Mutating a nanobody against a Morganella morganii DUF551 protein

The starting design is a 125-residue nanobody that sits against strands and loops of a DUF551 domain-containing protein from Morganella morganii, mostly through its CDR2 and CDR3 loops. All structures and outcomes here come from computation, not from experiment.

Target sequence: MKWIKVSERYPENGAVVLVVDIDGFIYLATHEYFSFQIITKEDGDLIETVARFVTHWMPLPQPPEE

Starting design: QVQLVESGGGSVQAGGSLRLSCVASGDISNILAYGWFRQAPGKEREGVAALLTEGGSTYYADSVKGRFTVSLDNAKNTVYLQMNSLKPEDTALYYCAARDKYSGPWYGPEPYDYWGQGTQVTVSA

This is the structural model for those sequences.
Amino acid sequence: MKWIKVSERYPENGAVVLVVDIDGFIYLATHEYFSFQIITKEDGDLIETVARFVTHWMPLPQPPEE
Amino acid sequence: QVQLVESGGGSVQAGGSLRLSCVASGDISNILAYGWFRQAPGKEREGVAALLTEGGSTYYADSVKGRFTVSLDNAKNTVYLQMNSLKPEDTALYYCAARDKYSGPWYGPEPYDYWGQGTQVTVSA
């Protein structure tokens, strides 16, 4: 598995991917038009927002075969 | 603060062309991407095209690929949407939008941070 720099290329629109930001936090994200939408938890609530400072992304790993 | 002002909308027959312009002003040095979005009556707003400010990479909705071209003139801080081979289903209010690298709502669903007032495109059969 290999991280892909956003400076090299972005994923397809609608792709669900892993992203990492400049602080090393990893999120599950949906990509649309150079924006990554993520779900975060704030004071116990789940909220949708745009991930900032994304540096890399990678495709989701395949699920376990069993 | 960023201001975006669209122009160039109008009425055209199917098969025709229009070029939309969007002039960006204010604190634009940190804009990551410009995008064009559209909304037809009774429908949700949808993405049309986007352009990265560094490197110039673009993305298009499948419904407009090969017909629309987004471009940026850095000297004029103007984003264009060249629309060729227009179809009646392209009829909509077209919005210019900008995504900031650093600023914007820390929570909320909007993919882009700044939005213009919109310019109407009407394509008749």

Numbering is sequential along each chain, with no antibody scheme. Binder Ala33, Ala50, Leu52, Ser57 and Tyr59 gather around target Phe34, while the framework backbone hydrogen-bonds to target Tyr33. CDR3 runs along target Ser35, Gln37 and the stretch from Ile47 to Phe53, with binder Asp113 forming a salt bridge to target Arg52. Each round mutates the working design, meaning the best binder so far.

Round 1. Is serine in place of Leu32, with aspartate in place of Ala50 and valine in place of Pro109, an upgrade? Leu32 grazes target Tyr10 and Phe34, Ala50 rests against target Tyr33 and Phe34, and the Pro109 backbone hydrogen-bonds to target Gln37.

Result: No, a large predicted downgrade, with no reliable bound structure. Burying a charged aspartate against two aromatic rings is a plausible cause, though the three mutations cannot be separated.

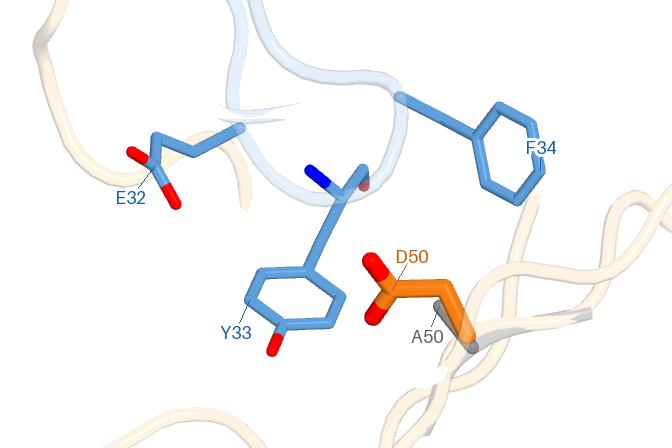
Aspartate in place of Ala50, overlaid on the earlier pose, with the old side chain gray, the new one orange and target Glu32, Tyr33 and Phe34 blue. In every panel, a dashed line is a polar contact in that particular model; the text follows the consensus of the predictions, so the two can differ.

Round 2. Would skipping asparagine in place of Leu51, threonine in place of Arg99 and arginine in place of Tyr107 mean missing a better binder? Leu51 brushes target Phe34, and Tyr107 leans on target Ile47. Arg99 hydrogen-bonds to target Ser35 and the Ala51 backbone, close to the like charge of target Arg52.

Result: No, predicted binding declines sharply. The variant finds no convincing placement. Lost CDR3 contacts may contribute, as may a polar residue replacing the hydrophobic Leu51.

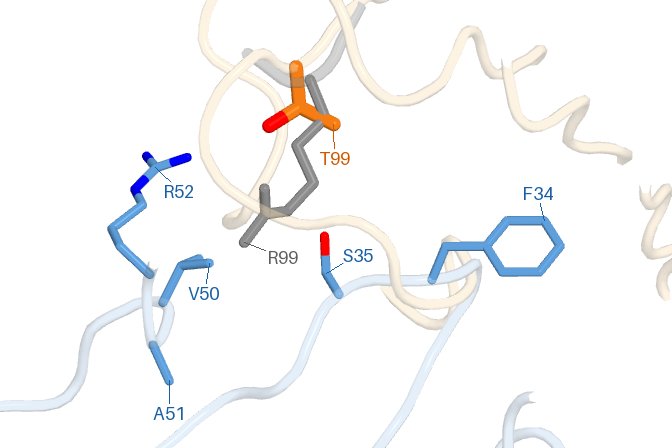
Threonine in place of Arg99, overlaid on the earlier pose near target Ser35, Ala51 and Arg52.

Round 3. Are methionine in place of Arg99, aspartate in place of Gly108 and glutamine in place of Asp113 a help, a hindrance or neither? Arg99 contacts target Ser35 and Ala51, Gly108 pairs backbone to backbone with target Glu48, and Asp113 bridges to target Arg52.

Result: A major hindrance in the model, which cannot dock the variant with confidence. Glutamine cannot keep the salt bridge, and the new aspartate may repel target Glu48.

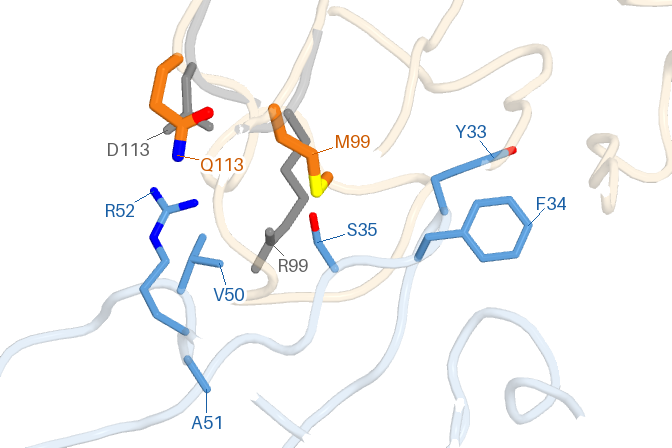
Methionine in place of Arg99 and glutamine in place of Asp113, overlaid on the earlier pose near target Ser35 and Arg52.

Round 4. What is the expected outcome of threonine in place of Tyr59, asparagine in place of Trp106 and arginine in place of Pro109? Tyr59 lies across target Glu12, Asn13, His31, Tyr33 and Phe34. Trp106 rests on target Arg52, and the backbones of Trp106 and Pro109 hydrogen-bond to target Thr49 and Gln37, respectively.

Result: Much improved predicted binding, and all three mutations enter the working design. Thr59 hydrogen-bonds to target Asn13 while staying against Tyr33 and Phe34. Asn106 has no lasting contact, Arg109 skims target Ile47 and Glu48, and binder Tyr107 leaves target Ile47. Threonine, compact and offering both a hydroxyl and a methyl group, may suit this partly polar spot, but its share of the gain is not isolated.

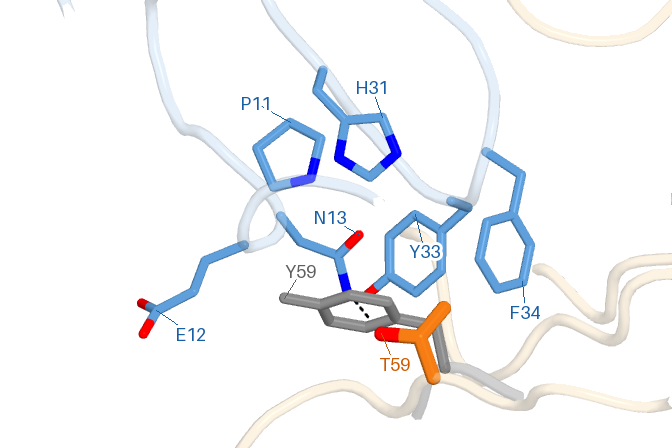
Threonine in place of Tyr59, near target Asn13, His31, Tyr33 and Phe34.

Round 5. Is asparagine in place of Leu32, with phenylalanine in place of Leu52, a gain or a loss? Leu52 packs against target Tyr10 and Phe34, which Leu32 only grazes.

Result: Seemingly a large loss in predicted binding. Asn32 makes no stable contact, while Phe52 still meets both rings. Binder Ser57 and Arg99 even gain contacts with target Phe34, so the contacts do not explain the decline.

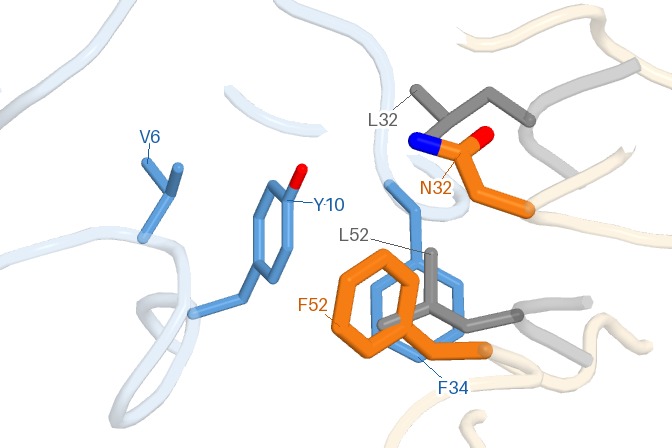
Phenylalanine in place of Leu52 and asparagine in place of Leu32, near target Tyr10 and Phe34.

Round 6. Is aspartate in place of Ser57, with asparagine in place of Ser103, an upgrade? In the working design, Ser57 just reaches target Phe34, and Ser103 just reaches target Arg52.

Result: No, more of a predicted sidegrade, and neither is kept. The new residues touch the same partners just as lightly, suggesting peripheral positions that accept small polar changes.

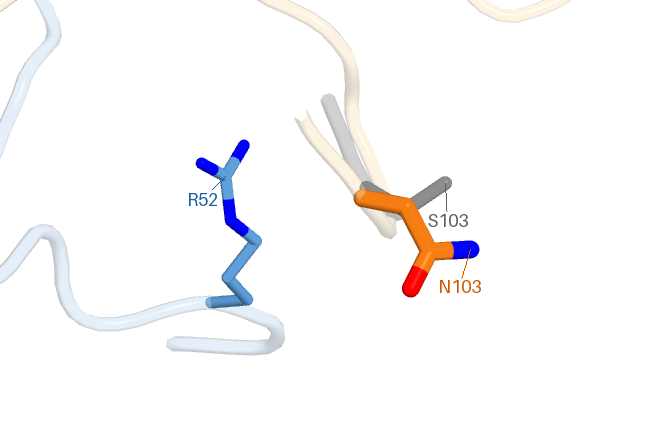
Asparagine in place of Ser103, beside target Arg52.

Round 7. Would passing over phenylalanine in place of Leu51, asparagine in place of Ser57 and serine in place of Arg99 mean missing a better binder? Leu51 and Ser57 brush target Phe34. Arg99 lies on target Ser35 and bonds to the target's Ala51 backbone, near Arg52.

Result: No, it is predicted to bind about the same, so the working design stands. Phe51 and Asn57 remain marginal, and Ser99 only grazes target Arg52. Losing arginine's contacts may be offset by relief from charge repulsion.

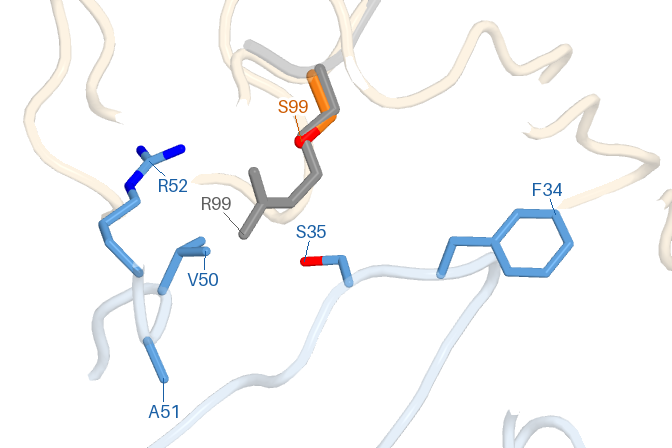
Serine in place of Arg99, near target Ser35, Ala51 and Arg52.

Round 8. What is the verdict on glycine in place of Leu32 and tyrosine in place of Asp100: help, hindrance or neither? Leu32 skims target Tyr10 and Phe34, and the Asp100 backbone hydrogen-bonds to target Arg52.

Result: A predicted hindrance. Gly32 holds no contact, and Tyr100 merely brushes target Arg52, without the hydrogen bond. That loss could matter, as could a CDR1 loosened by glycine.

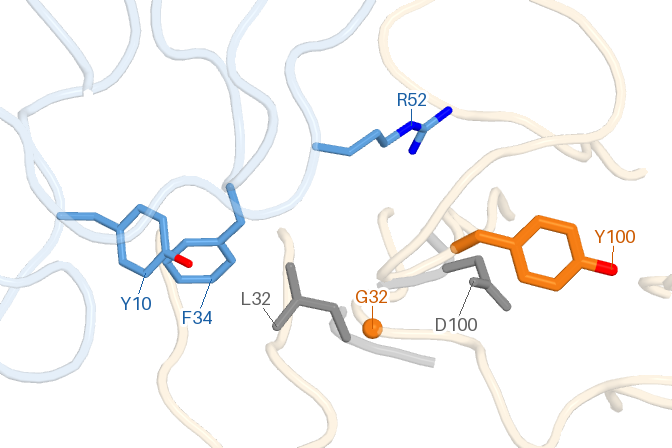
Tyrosine in place of Asp100 and glycine in place of Leu32, with target Tyr10, Phe34 and Arg52.

Round 9. What should we expect from glutamate in place of Leu52, leucine in place of Gly108 and tryptophan in place of Tyr112? Leu52 sits against target Tyr10 and Phe34, and Gly108 lightly meets target Glu48 through Val50. Tyr112 rests on target Tyr33 and bonds to its backbone.

Result: Greatly diminished predicted binding, with no dependable complex. Each mutation is suspect: glutamate brings charge to an aromatic patch, leucine may crowd the loop, and tryptophan lacks tyrosine's hydroxyl.

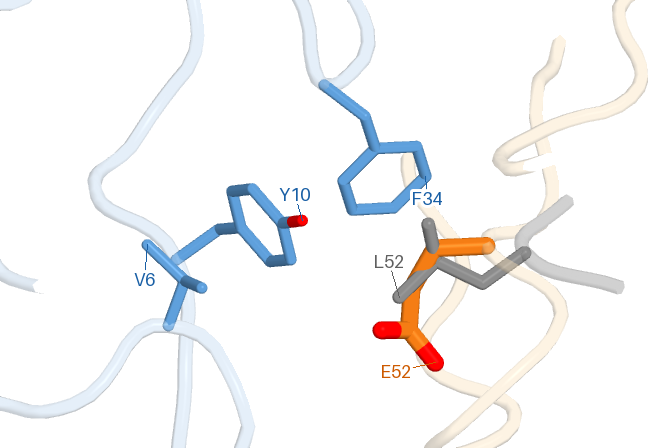
Glutamate in place of Leu52, overlaid on the earlier pose near target Val6, Tyr10 and Phe34.

Round 10. Is methionine in place of Ala50, with phenylalanine in place of Gly108, a gain or a loss? Ala50 nestles against target Tyr33 and Phe34, while Gly108 skirts target Glu48 through Val50.

Result: A heavy predicted loss, and the binding geometry is uncertain. Both mutations add bulk without charge, so at least one of these positions probably needs to stay small.

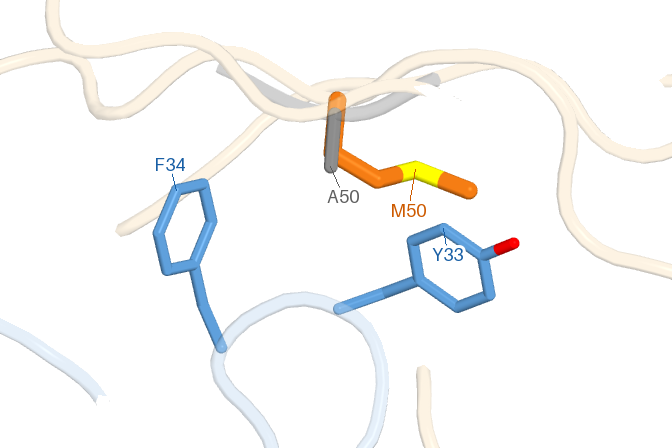
Methionine in place of Ala50, overlaid on the earlier pose beside target Tyr33 and Phe34.

Round 11. Do histidine in place of Leu52, proline in place of Asp100 and arginine in place of Tyr102 make an upgrade? Leu52 contacts target Tyr10 and Phe34, the Asp100 backbone bonds to target Arg52, and Tyr102 lies against target Phe53.

Result: No, a steep computed downgrade. His52 keeps both partners, but Pro100 loses hold of the target and Arg102 scarcely reaches target Phe53. A weaker grip on that target loop is a likely contributor, and histidine may also be too polar for its aromatic neighbours.

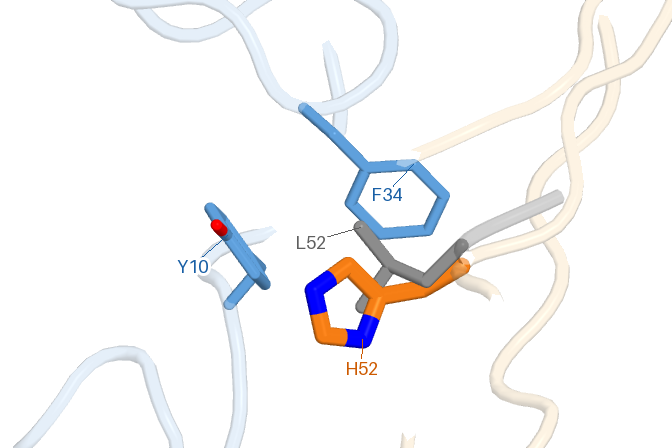
Histidine in place of Leu52, beside target Tyr10 and Phe34.

Round 12. Would leaving out valine in place of Ala33, phenylalanine in place of Tyr107 and proline in place of Arg109 mean missing a better binder? Ala33 rests on target Phe34, Tyr107 grazes target Thr49, and Arg109 skims target Ile47 and Glu48.

Result: No, modelled binding is about the same, and none is carried forward. Val33 stays on target Phe34, Phe107 settles against target Tyr27, Ile38, Thr49 and Ala51, and Pro109 brushes target Thr49 and Val50. Binder Ala61 and Arg99 gain contacts, but Thr59 loses its bond to target Asn13. These changes may cancel out, so a busier interface need not be a better one.

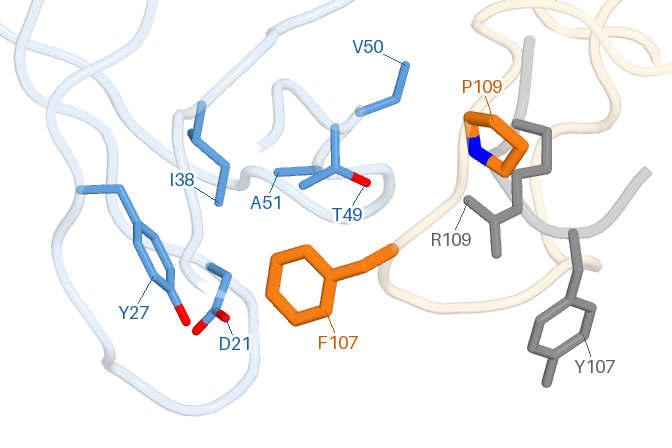
Phenylalanine in place of Tyr107 and proline in place of Arg109, with the old binder overlaid on the new pose near target Tyr27, Ile38, Thr49, Val50 and Ala51.

Round 13. Are isoleucine in place of Leu52 and leucine in place of Arg99 a help, a hindrance or neither? Leu52 meets target Tyr10 and Phe34. Arg99 contacts target Ser35 and the Ala51 backbone, close to target Arg52.

Result: A predicted help, and both join the working design. Ile52 keeps the same aromatic partners. Leu99 gives up the hydrogen bond but stays against target Ser35, with no positive charge to oppose target Arg52. Serine in round 7 removed that charge too, but lost the packing and brought no gain, so neutrality and packing may be needed together. Isoleucine may also contribute.

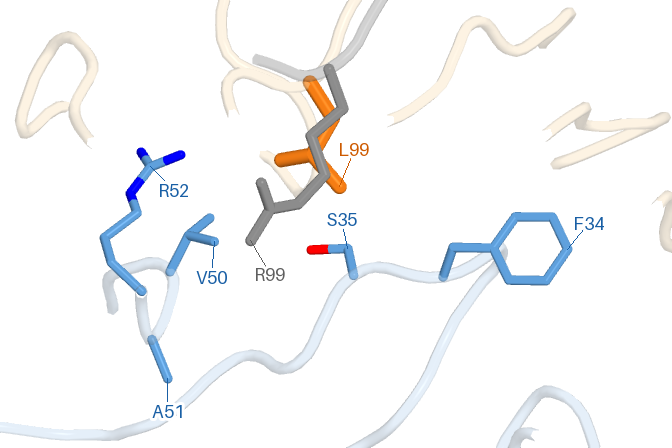
Leucine in place of Arg99, near target Ser35, Ala51 and Arg52.

Round 14. What is the expected outcome of aspartate in place of Ala50 and alanine in place of Pro111? Ala50 touches target Tyr33 and Phe34, and the Pro111 backbone hydrogen-bonds to target Ser35.

Result: Severely diminished predicted binding, with no trustworthy placement. Aspartate at position 50 accompanies a collapse just as in round 1, strengthening the case against a buried charge there. Losing proline's rigidity could also unsettle CDR3.

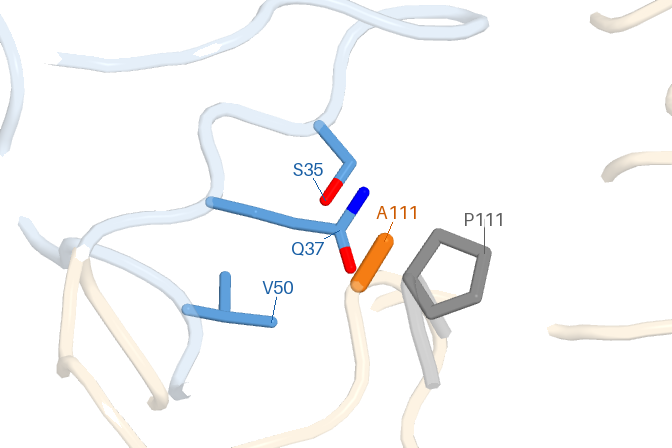
Alanine in place of Pro111, overlaid on the earlier pose near target Ser35, Gln37 and Val50.

Round 15. Is tyrosine in place of Thr59, with alanine in place of Leu99, a gain or a loss? Thr59 bonds to target Asn13 and lies against Tyr33 and Phe34, while Leu99 covers target Ser35.

Result: Seemingly a large loss, and no clear complex is predicted. The hydrogen bond and leucine's packing may both disappear. The severity is hard to explain, since the starting design docks with Tyr59 and round 7 tolerates a small residue at 99.

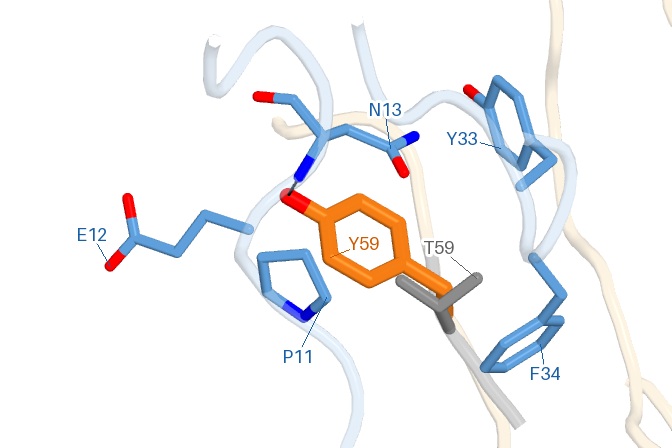
Tyrosine in place of Thr59, overlaid on the earlier pose near target Asn13, Tyr33 and Phe34.

Round 16. Is arginine in place of Leu51, with proline in place of Glu110, an upgrade? Leu51 lightly touches target Phe34, as Glu110 does target Gln37 and Val50.

Result: No, a computed sidegrade that leaves the working design unchanged. Arg51 stays marginal, Pro110 presses against target Gln37, Glu48 and Thr49, and binder Phe37 and Ser57 pick up target Tyr33 and Phe34, respectively. Why this added packing brings no benefit is unclear.

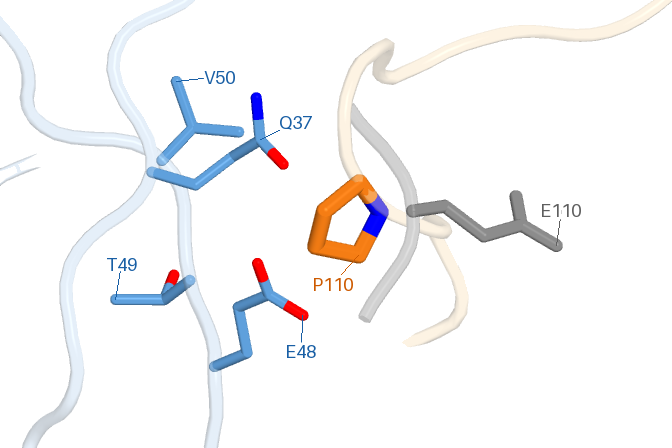
Proline in place of Glu110, near target Gln37, Glu48, Thr49 and Val50.

Round 17. Would skipping histidine in place of both Thr59 and Arg109 mean missing a better binder? Thr59 bonds to target Asn13 and rests on Tyr33 and Phe34, while Arg109 now lies against target Glu48.

Result: No, predicted binding declines. His59 contacts target Asn13, His31, Tyr33 and Phe34 without the hydrogen bond, and His109 hardly reaches target Glu48. Either loss could be responsible.

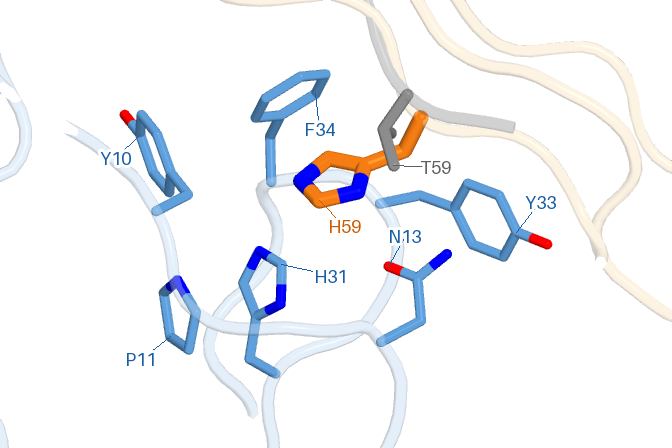
Histidine in place of Thr59, near target Asn13, His31, Tyr33 and Phe34.

The best design overall comes from round 13 and differs from the start by Ile52, Thr59, Leu99, Asn106 and Arg109. It is predicted to bind far better than the starting design, with a confidently modelled interface.

Final design: QVQLVESGGGSVQAGGSLRLSCVASGDISNILAYGWFRQAPGKEREGVAALITEGGSTTYADSVKGRFTVSLDNAKNTVYLQMNSLKPEDTALYYCAALDKYSGPNYGREPYDYWGQGTQVTVSA

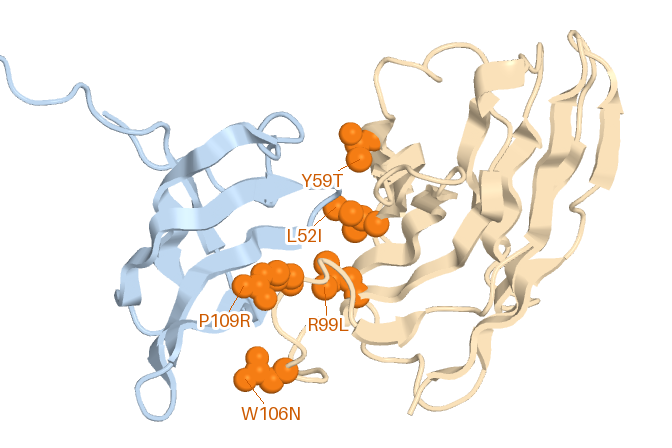
The whole final complex, with the target pale blue, the binder pale orange and side chains that differ from the start as orange spheres.

The predictions favor a close fit around target Tyr10, Tyr33 and Phe34: small binder residues at 33 and 50, a branched aliphatic residue at 52, and threonine at 59 to bond with target Asn13. Around target Arg52 and Phe53, they favor Asp113 for the salt bridge, Asp100 with its backbone bond, an aromatic ring at 102, and uncharged leucine at 99 against target Ser35. Binder Gly47, Pro111 and Tyr112 supply further hydrogen bonds, and Arg109 meets target Glu48.

Because the mutations come in groups, advice on single positions remains an inference. Binder positions 51, 57, 103 and 110 appear to tolerate some change. The predictions argue against charge or bulk at 50 and 108, rings or charge at 52, rings at 59, shrinking Leu32, and giving up the contacts with target Arg52 and Phe53.